# An antibody Fv against a PqqD family protein

The target is a PqqD family protein from an Acidobacteriota bacterium.

Target sequence: MIAITPATVLRRRSDVRYRRIEGEAVVLRQSAAEVLVLNEVGASVLDLADGERSVGEWIDALAEEYEGNSITLARDVLAFAAELAEAGLLEPVAGRSEP

Starting Fv, with heavy (HC) and light (LC) chains each numbered sequentially: VH: EVQLVESGGGLIQPGGSLRLSCAASGLMSIQVNRSWVRQAPGKGLEWVSVIEVGDDTYYADSVKGRFTISRDNSKNTLYLQMNSLRAEDTAVYYCARSLFRGISWGQGTLVTVSS VL: DIQMTQSPSSLSASVGDRVTITCQASQDISDYLNWYQQKPGKAPKLLIYDATSLQTGVPSRFSGSGSGTDFTFTISSLQPEDIATYYCQQLYSSPNTFGQGTRLEIK

This is the structural model for those sequences.
């Protein structure tokens, strides 16, 4: 089970492909037939999940780009990151989850 | 946290109509295959309908022509329009989402069709 | 439609026993099969996906095997909290049909 905190660093799994289409992300896994589509905010999370940025840095970047309640945004981004990791889109980077 | 919350259930007479809703919370949404599954009292799980990414829809024979699945991606909401309800449609209705590794379930909403 | 035949319909076992439930598909469904646990008054909980893969957070005493048409779900050492009804579901094609369920009780 993956505990996601603002210090956690996540990257896209290597078998995941995505492409932006009109702000959204169409996501495929190479080994599965299923397709997912993320909205514009979710697509921005995929862009940010580069194995270098922490989830806290995602929250900061999204807060600058999308106006909204910062406490609600932080909660939603953390929950979404956990969902994407559990779903097999993202994975933690070893040795980088705690600054 | 992302949660699935069903609503719109209730008591209705045979021949009536209900619209079920299933909302997901939060700014981020994932379009996935979305489905309705029902469970009559004391019975097993019955798949009812799916709307796939790309908007193709499929229905169990028991509900074809009476139920319509739809979604509103801007509201992160799934719907089931149920018309011409029958006593055998009495069940708890669950919405479900298929992710790559798992399926998320709502808590269910009860529909009772009785005179 | 693909029919899923689950066996047995009910089962009694003692704590510590090995429990086996089977599911047979009316056609080849590859490994597109899930196993669920449902406790009274609760939504079903996914235990096994893609026939053999354990869902995150599910105890290792649960396992699945099989492909094609014949699938097996196993609890290696039954615990009291495993009292539930268990279902298989095929995800090969719509409609994604369920088995009729197996009610598991503790002696």
């Amino acid at each position: 089970m993956i505990a996601i905190t603002p210090a956690t660093v996540l990257r896209r799994r290597s078998d995941v492909r995505y492409r932006r289409i009109e702000g959204e992300a169409v996501v495929l896994r190479q080994s599965a037939a299923e397709v997912l589509v993320l909205n514009e905010v979710g697509a921005s999370v995929l862009d940010l999940a580069d194995g270098e940025r922490s989830v806290g840095e995602w929250i900061d970047a999204l807060a600058e780009e999308y106006e909204g309640n910062s406490i609600t945004l932080a909660r939603d981004v953390l929950a979404f990151a956990a969902e994407l990791a559990e779903a097999g889109l993202l994975e933690p980077v070893a040795g980088r989850s705690e600054p | 946290e992302v949660q699935l919350v069903e609503s719109g259930g209730g008591l209705i007479q045979p021949g009536g109509s209900l619209r079920l809703s299933c909302a997901a919370s939060g700014l981020m949404s994932i379009q996935v295959n979305r489905s309705w599954v029902r469970q009559a009292p004391g019975k097993g799980l019955e798949w009812v309908s799916v709307i796939e990414v790309g908007d193709d829809t499929y229905y169990a024979d028991s509900v074809k022509g009476r139920f319509t699945i739809s979604r509103d991606n801007s509201k992160n909401t799934l719907y089931l329009q149920m018309n011409s309800l029958r006593a055998e449609d009495t069940a708890v209705y669950y919405c479900a989402r298929s992710l790559f590794r798992g399926i998320s379930w709502g808590q269910g909403t009860l529909v009772t069709v009785s005179s | 439609d693909i029919q899923m035949t689950q066996s047995p319909s009910s089962l009694s076992a003692s704590v510590g026993d090995r429990v086996t439930i089977t599911c047979q598909a009316s056609q080849d469904i590859s490994d597109y099969l899930n196993w669920y646990q449902q406790k009274p008054g609760k939504a079903p909980k996914l235990l096994i996906y893609d026939a053999t893969s354990l869902q995150t957070g599910v105890p290792s005493r649960f396992s699945g095997s099989g492909s094609g048409t014949d699938f097996t779900f196993t609890i290696s050492s039954l615990q009291p909290e495993d009292i539930a009804t268990y279902y298989c579901q095929q995800l090969y094609s719509s409609p994604n049909t369920f088995g009729q369920g197996t009610r598991l009780e503790i002696k």

All structures and binding outcomes here are computational predictions, and none has been measured.

## CDR-H1, CDR-H3 and the hydrophobic surface

Under HC Ser29Phe/Val32Leu/Ser98Glu/Phe100Met, the predicted interface becomes far weaker. No reliable pose emerges, so we can only consider what is disturbed. In the starting design, HC Ser29 hydrogen-bonds to target Asn39, HC Val32 rests on target Leu36, and HC Phe100 covers a patch including target Val27, Leu28, Leu36 and Leu89. Any of the four mutations could be responsible.

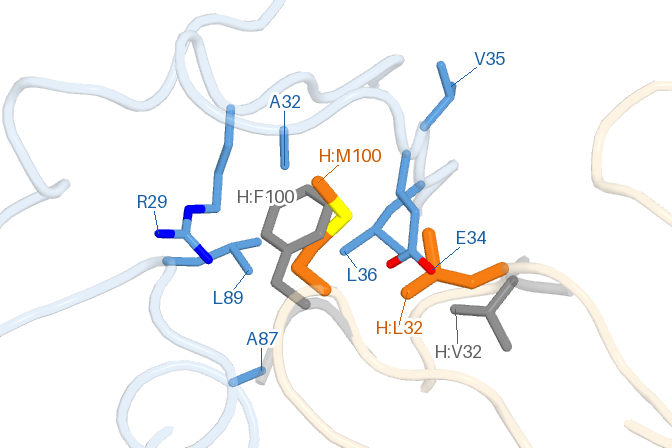
HC Phe100Met and Val32Leu laid onto the earlier pose near target Arg29, Leu36 and Leu89, with old side chains gray, new ones orange and target residues blue. Throughout, dashed lines are the polar contacts of just the one model drawn; the text counts only contacts that most of the models share.

Compared with the current lead, still the starting design, HC Leu27Ile/Ser29Pro/Phe100Tyr shows a large loss of predicted affinity. Its placement is uncertain too. Proline lacks an amide hydrogen, which could disrupt the backbone pairing of HC position 29 with target Asn39, while tyrosine brings a hydroxyl to a largely greasy patch.

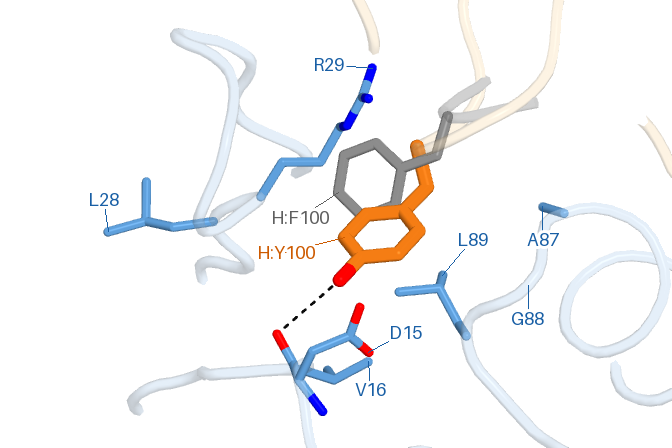
HC Phe100Tyr near target Leu28, Arg29 and Leu89.

The HC Ile30Trp/Phe100His/Arg101Tyr candidate seems, in the model, to bind far less strongly than the current lead. HC Ile30 normally sits against target Leu36, Leu38 and Phe80. Tryptophan may be too large there, and histidine too polar to replace HC Phe100, but without a dependable pose these remain guesses.

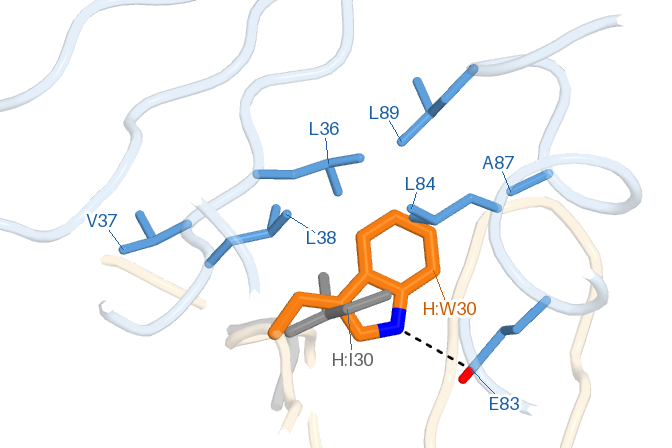
HC Ile30Trp near target Leu36, Leu38 and Leu84.

Against the current lead, HC Met28Phe is predicted to make a better binder. The methionine in CDR-H1 lies in a helical pocket formed by target Val41, Gly42, Asp76, Val77 and Phe80. Phenylalanine keeps all of these and also reaches Val45, so the rigid ring probably fills the space more completely. Next door, the HC Leu27 backbone gains a hydrogen bond to target Asp76. This candidate becomes the current lead.

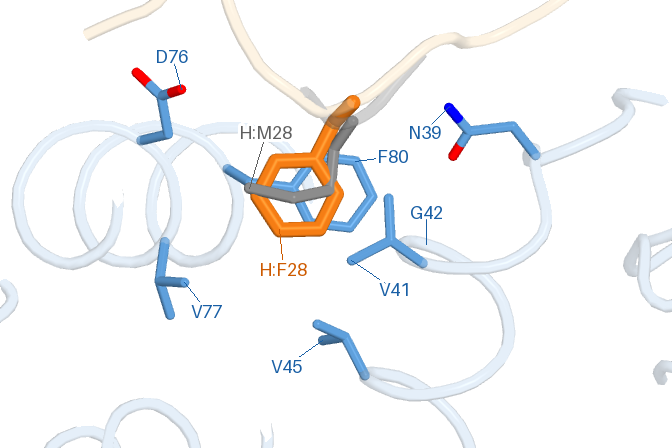
HC Met28Phe among target Val41, Gly42, Val45, Val77 and Phe80.

With HC Leu99Arg/Phe100Tyr and LC Thr56Tyr, the prediction is much worse binding. HC Leu99 lies against target Glu83, so arginine looks like a reasonable partner, yet no trustworthy complex forms to show a salt bridge. LC Thr56 had touched target Met1. Replacement of HC Phe100 is common to all the poor candidates so far, though never tested alone.

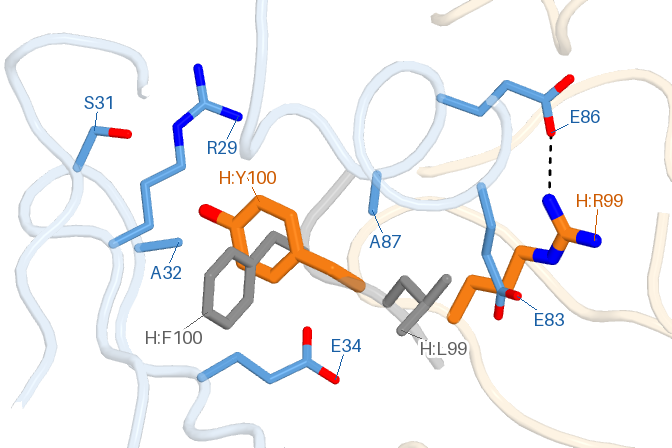
HC Phe100Tyr and Leu99Arg near target Arg29, Glu34, Glu83 and Glu86.

## The strand leading to target Asn39 and its surroundings

Under HC Val53Met, the modelled interface is neither stronger nor weaker. This CDR-H2 valine only grazes the target strand, whereas methionine lies along Val35, Leu36 and Val37. LC Gln55 gains a hydrogen bond to the target Glu86 backbone, but HC Ser29 loses one to Asn39. The changes may cancel, and valine stays.

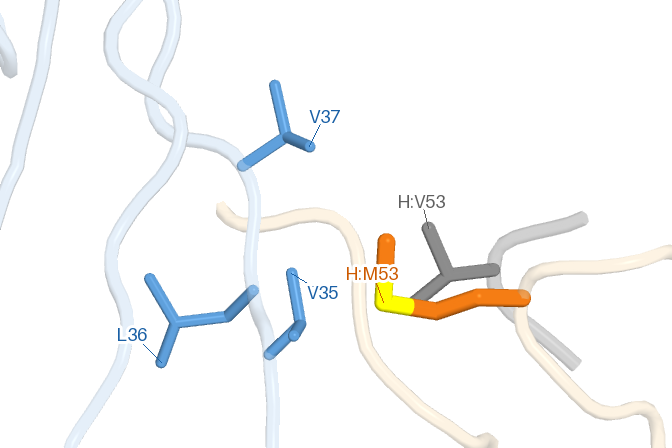
HC Val53Met beside target Val35, Leu36 and Val37.

Relative to the current lead, HC Leu27Arg/Phe28His/Leu99Tyr with LC Gln55Asn shows a steep drop in computed affinity, and its pose is unresolved. HC Leu27 had packed against target Val41, and LC Gln55 had hydrogen-bonded to target Glu86. Putting a smaller, polar ring into the hydrophobic pocket of HC Phe28 is one plausible cost among several.

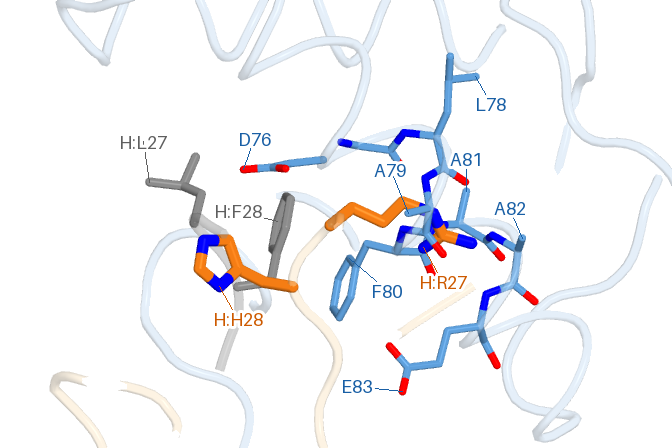
HC Phe28His and Leu27Arg laid onto the earlier pose near target Asp76, Val77 and Phe80.

It appears from the prediction that HC Ser29Lys/Val32Ala/Leu99Ile binds more strongly than the current lead. HC Lys29 preserves serine's backbone hydrogen bonds to target Asn39, with no new salt bridge. HC Ala32 largely withdraws from target Leu36, while HC Ile99 now reaches Leu36 and Ala87 as well as Glu83. The smaller alanine may make room for the isoleucine, although the contributions cannot be separated. All three are carried forward.

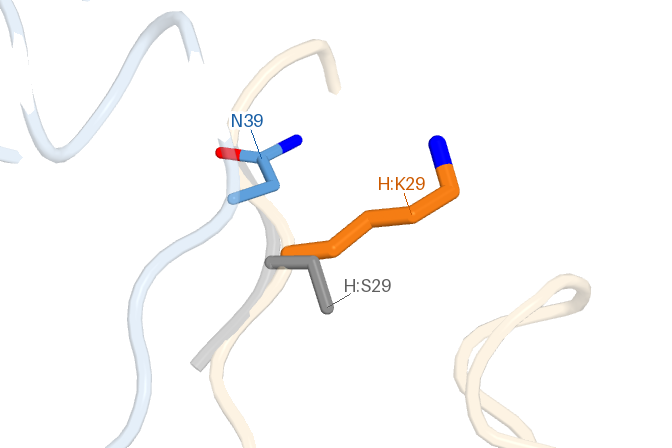
HC Ser29Lys beside target Asn39.

HC Gln31Ile is predicted to leave binding essentially unchanged from the new lead. Both residues pair backbone to backbone with target Val37 and pack against it. The main chain probably does most of the work here, making the side chain less important. The mutation is not adopted on its own.

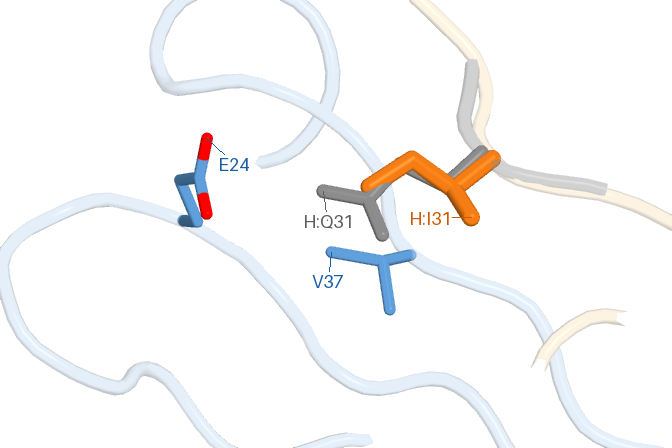
HC Gln31Ile near target Glu24 and Val37.

For HC Gln31Ile/Arg34Met with LC Ser94Asn, the computed result is about the same binding. The pairing with target Val37 persists, and neither HC position 34 nor LC position 94 has a steady target contact before or after. HC Arg101 gains a backbone hydrogen bond to target Ala87 without evident benefit, so the current lead stands.

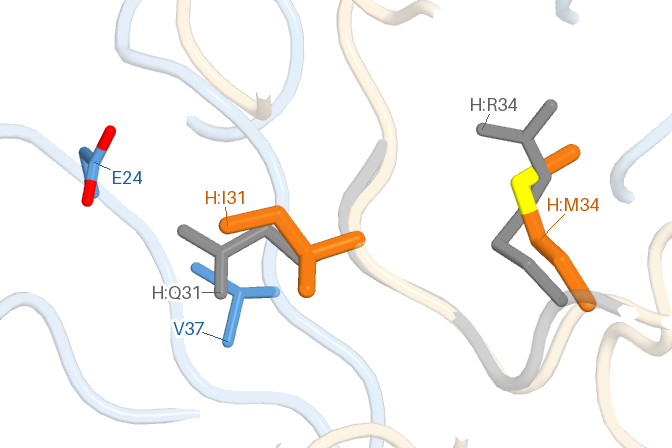
HC Gln31Ile and Arg34Met, with target Glu24 and Val37 drawn.

## The helical pocket and its neighbors

Under HC Gly26Ser/Phe28Trp/Phe100Leu, the interface is expected to become much weaker. HC Gly26 had only brushed target Asp76, but the other mutations alter both aromatic anchors. Tryptophan may overfill the pocket at target Gly42, and leucine may cover too little around target Leu36 and Leu89. The model gives no convincing pose in which to check either idea.

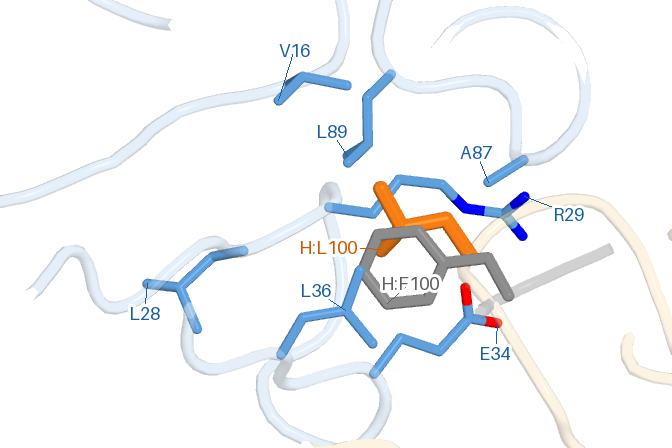
HC Phe100Leu near target Leu28, Arg29, Leu36 and Leu89.

In comparison to the current lead, HC Leu27Arg/Ile30His/Gln31Val with LC Thr56Asn loses a great deal of predicted affinity. Both phenylalanines remain, yet the binder cannot be placed reliably. Polar residues replace HC Leu27, which lay on target Val41 and Asp76, and HC Ile30, which lay on target Leu36, Leu38 and Phe80, suggesting that this supporting packing matters too. The contacts of LC Thr56 with target Met1 and Glu86 are also at stake.

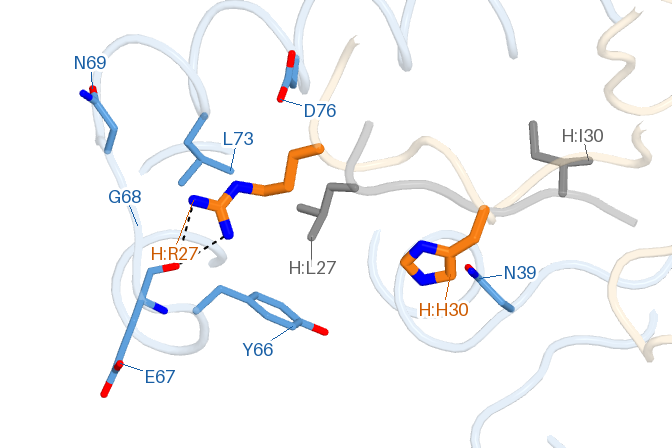
HC Leu27Arg and Ile30His, with target Asn39, Leu73 and Asp76 drawn.

The HC Phe28Tyr/Lys29Gly/Ser104Gly candidate looks, computationally, far weaker than the current lead. Here there is a pose to read. HC Tyr28 hydrogen-bonds to the target Val77 backbone but gives up Gly42 and Val45. HC Gly29 loses the bonds to target Asn39, HC Leu27 loses its bond to target Asp76, and HC Gly104 no longer grazes target Glu83. A hydroxyl in the pocket and a more flexible backbone may together unseat CDR-H1, despite new contacts with target Glu83 and Glu86 elsewhere.

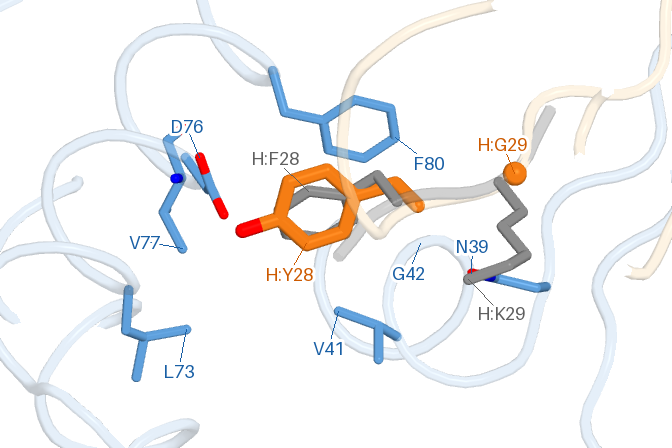
HC Phe28Tyr and Lys29Gly near target Asn39, Gly42, Val77 and Phe80.

## The acidic helix face and the periphery

Against the current lead, HC Gln31Ile/Asp55Gly/Gly102Leu with LC Asn96His is predicted to give a better binder. HC Gly102 in CDR-H3 scarcely reaches the target, whereas leucine lies across Glu83, Glu86 and Ala87, presumably using alanine's methyl and the glutamates' aliphatic stems. That is the likeliest source of the gain, since HC Gln31Ile was neutral alone and the other two positions make no lasting target contact, though indirect effects remain possible. All four enter the current lead.

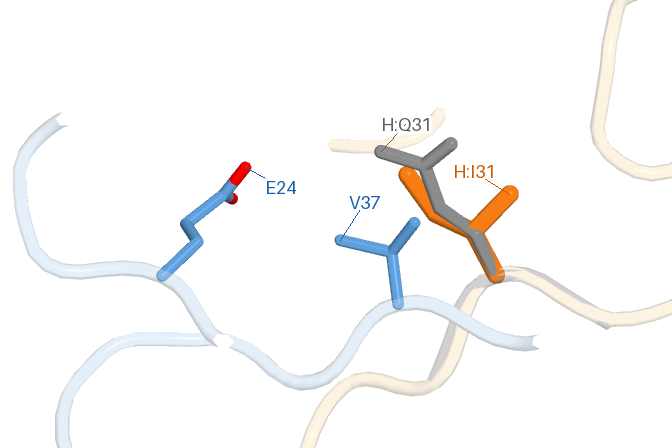
HC Gln31Ile beside target Glu24 and Val37.

With HC Gly54Ser, modelled binding comes out about the same. Neither residue at this CDR-H2 position engages the target consistently, so the hydroxyl apparently has nothing to contribute. Glycine is retained.

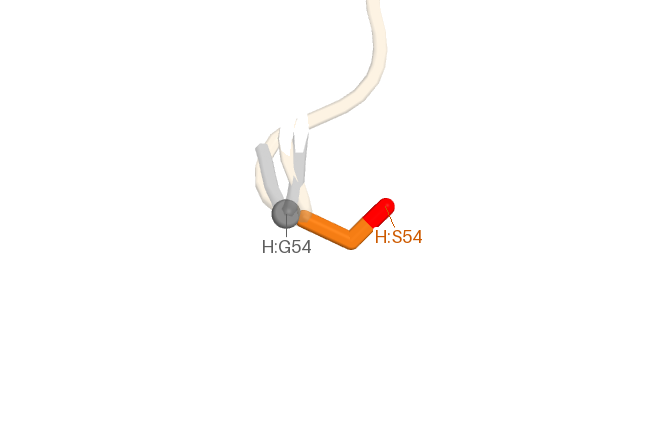
HC Gly54Ser, with no target residue close enough to be drawn.

Under HC Phe28Met/Lys29Trp/Leu102Phe/Ser104Arg, the predicted interface becomes far weaker. HC Arg104 forms salt bridges to target Glu83 and Glu86, and HC Trp29 keeps the backbone bonds to target Asn39. However, HC Met28 falls short of target Val45, HC Phe102 loses target Glu83, and HC Leu27 stops packing on target Val41 and Asp76. The mutation at HC position 28 reverses an earlier gain, and the new charge pairs do not rescue the combination.

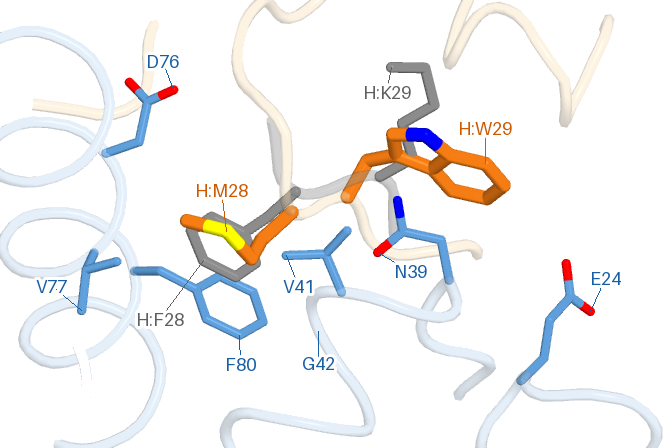
HC Phe28Met and Lys29Trp near target Asn39, Val41, Val77 and Phe80.

## The complex as a whole

The best design carries HC Met28Phe/Ser29Lys/Gln31Ile/Val32Ala/Asp55Gly/Leu99Ile/Gly102Leu and LC Asn96His. It is predicted to bind far better than the starting Fv, with moderate confidence in the modelled interface.

Its sequence is: VH: EVQLVESGGGLIQPGGSLRLSCAASGLFKIIANRSWVRQAPGKGLEWVSVIEVGGDTYYADSVKGRFTISRDNSKNTLYLQMNSLRAEDTAVYYCARSIFRLISWGQGTLVTVSS VL: DIQMTQSPSSLSASVGDRVTITCQASQDISDYLNWYQQKPGKAPKLLIYDATSLQTGVPSRFSGSGSGTDFTFTISSLQPEDIATYYCQQLYSSPHTFGQGTRLEIK

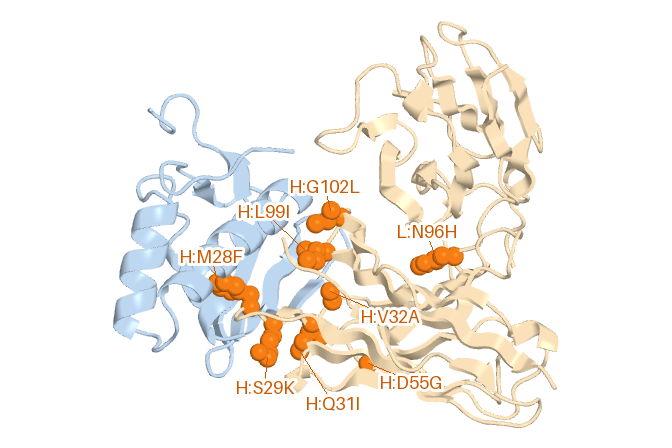
The final complex, with the target pale blue, the binder pale orange and side chains that differ from the start as orange spheres.

The predictions favor an interface built on two phenylalanines. HC Phe28 fills the pocket of target Val41, Gly42, Val45, Val77 and Phe80, and is the only gain traced to a single mutation. HC Phe100 covers target Leu28, Arg29, Leu36 and Leu89. Every candidate replacing it fares far worse, though always with other mutations present.

Alongside these, the models favor backbone hydrogen bonds from HC positions 27, 29 and 31 to target Asp76, Asn39 and Val37. Serine or lysine serves at HC position 29, and glutamine or isoleucine at 31. Aliphatic side chains suit HC positions 27, 30, 99 and 102, the last two lying against the helix bearing target Glu83 and Ala87, where HC Arg97 supplies a salt bridge to Glu83.

On this evidence, which comes mostly from combined mutations, the predictions argue against polar or oversized rings in the helical pocket, proline or glycine at HC position 29, and polar replacements for the aliphatic supports. They also discourage adding charge pairs at the expense of packing, and offer little reward for changing only residues that never reach the target.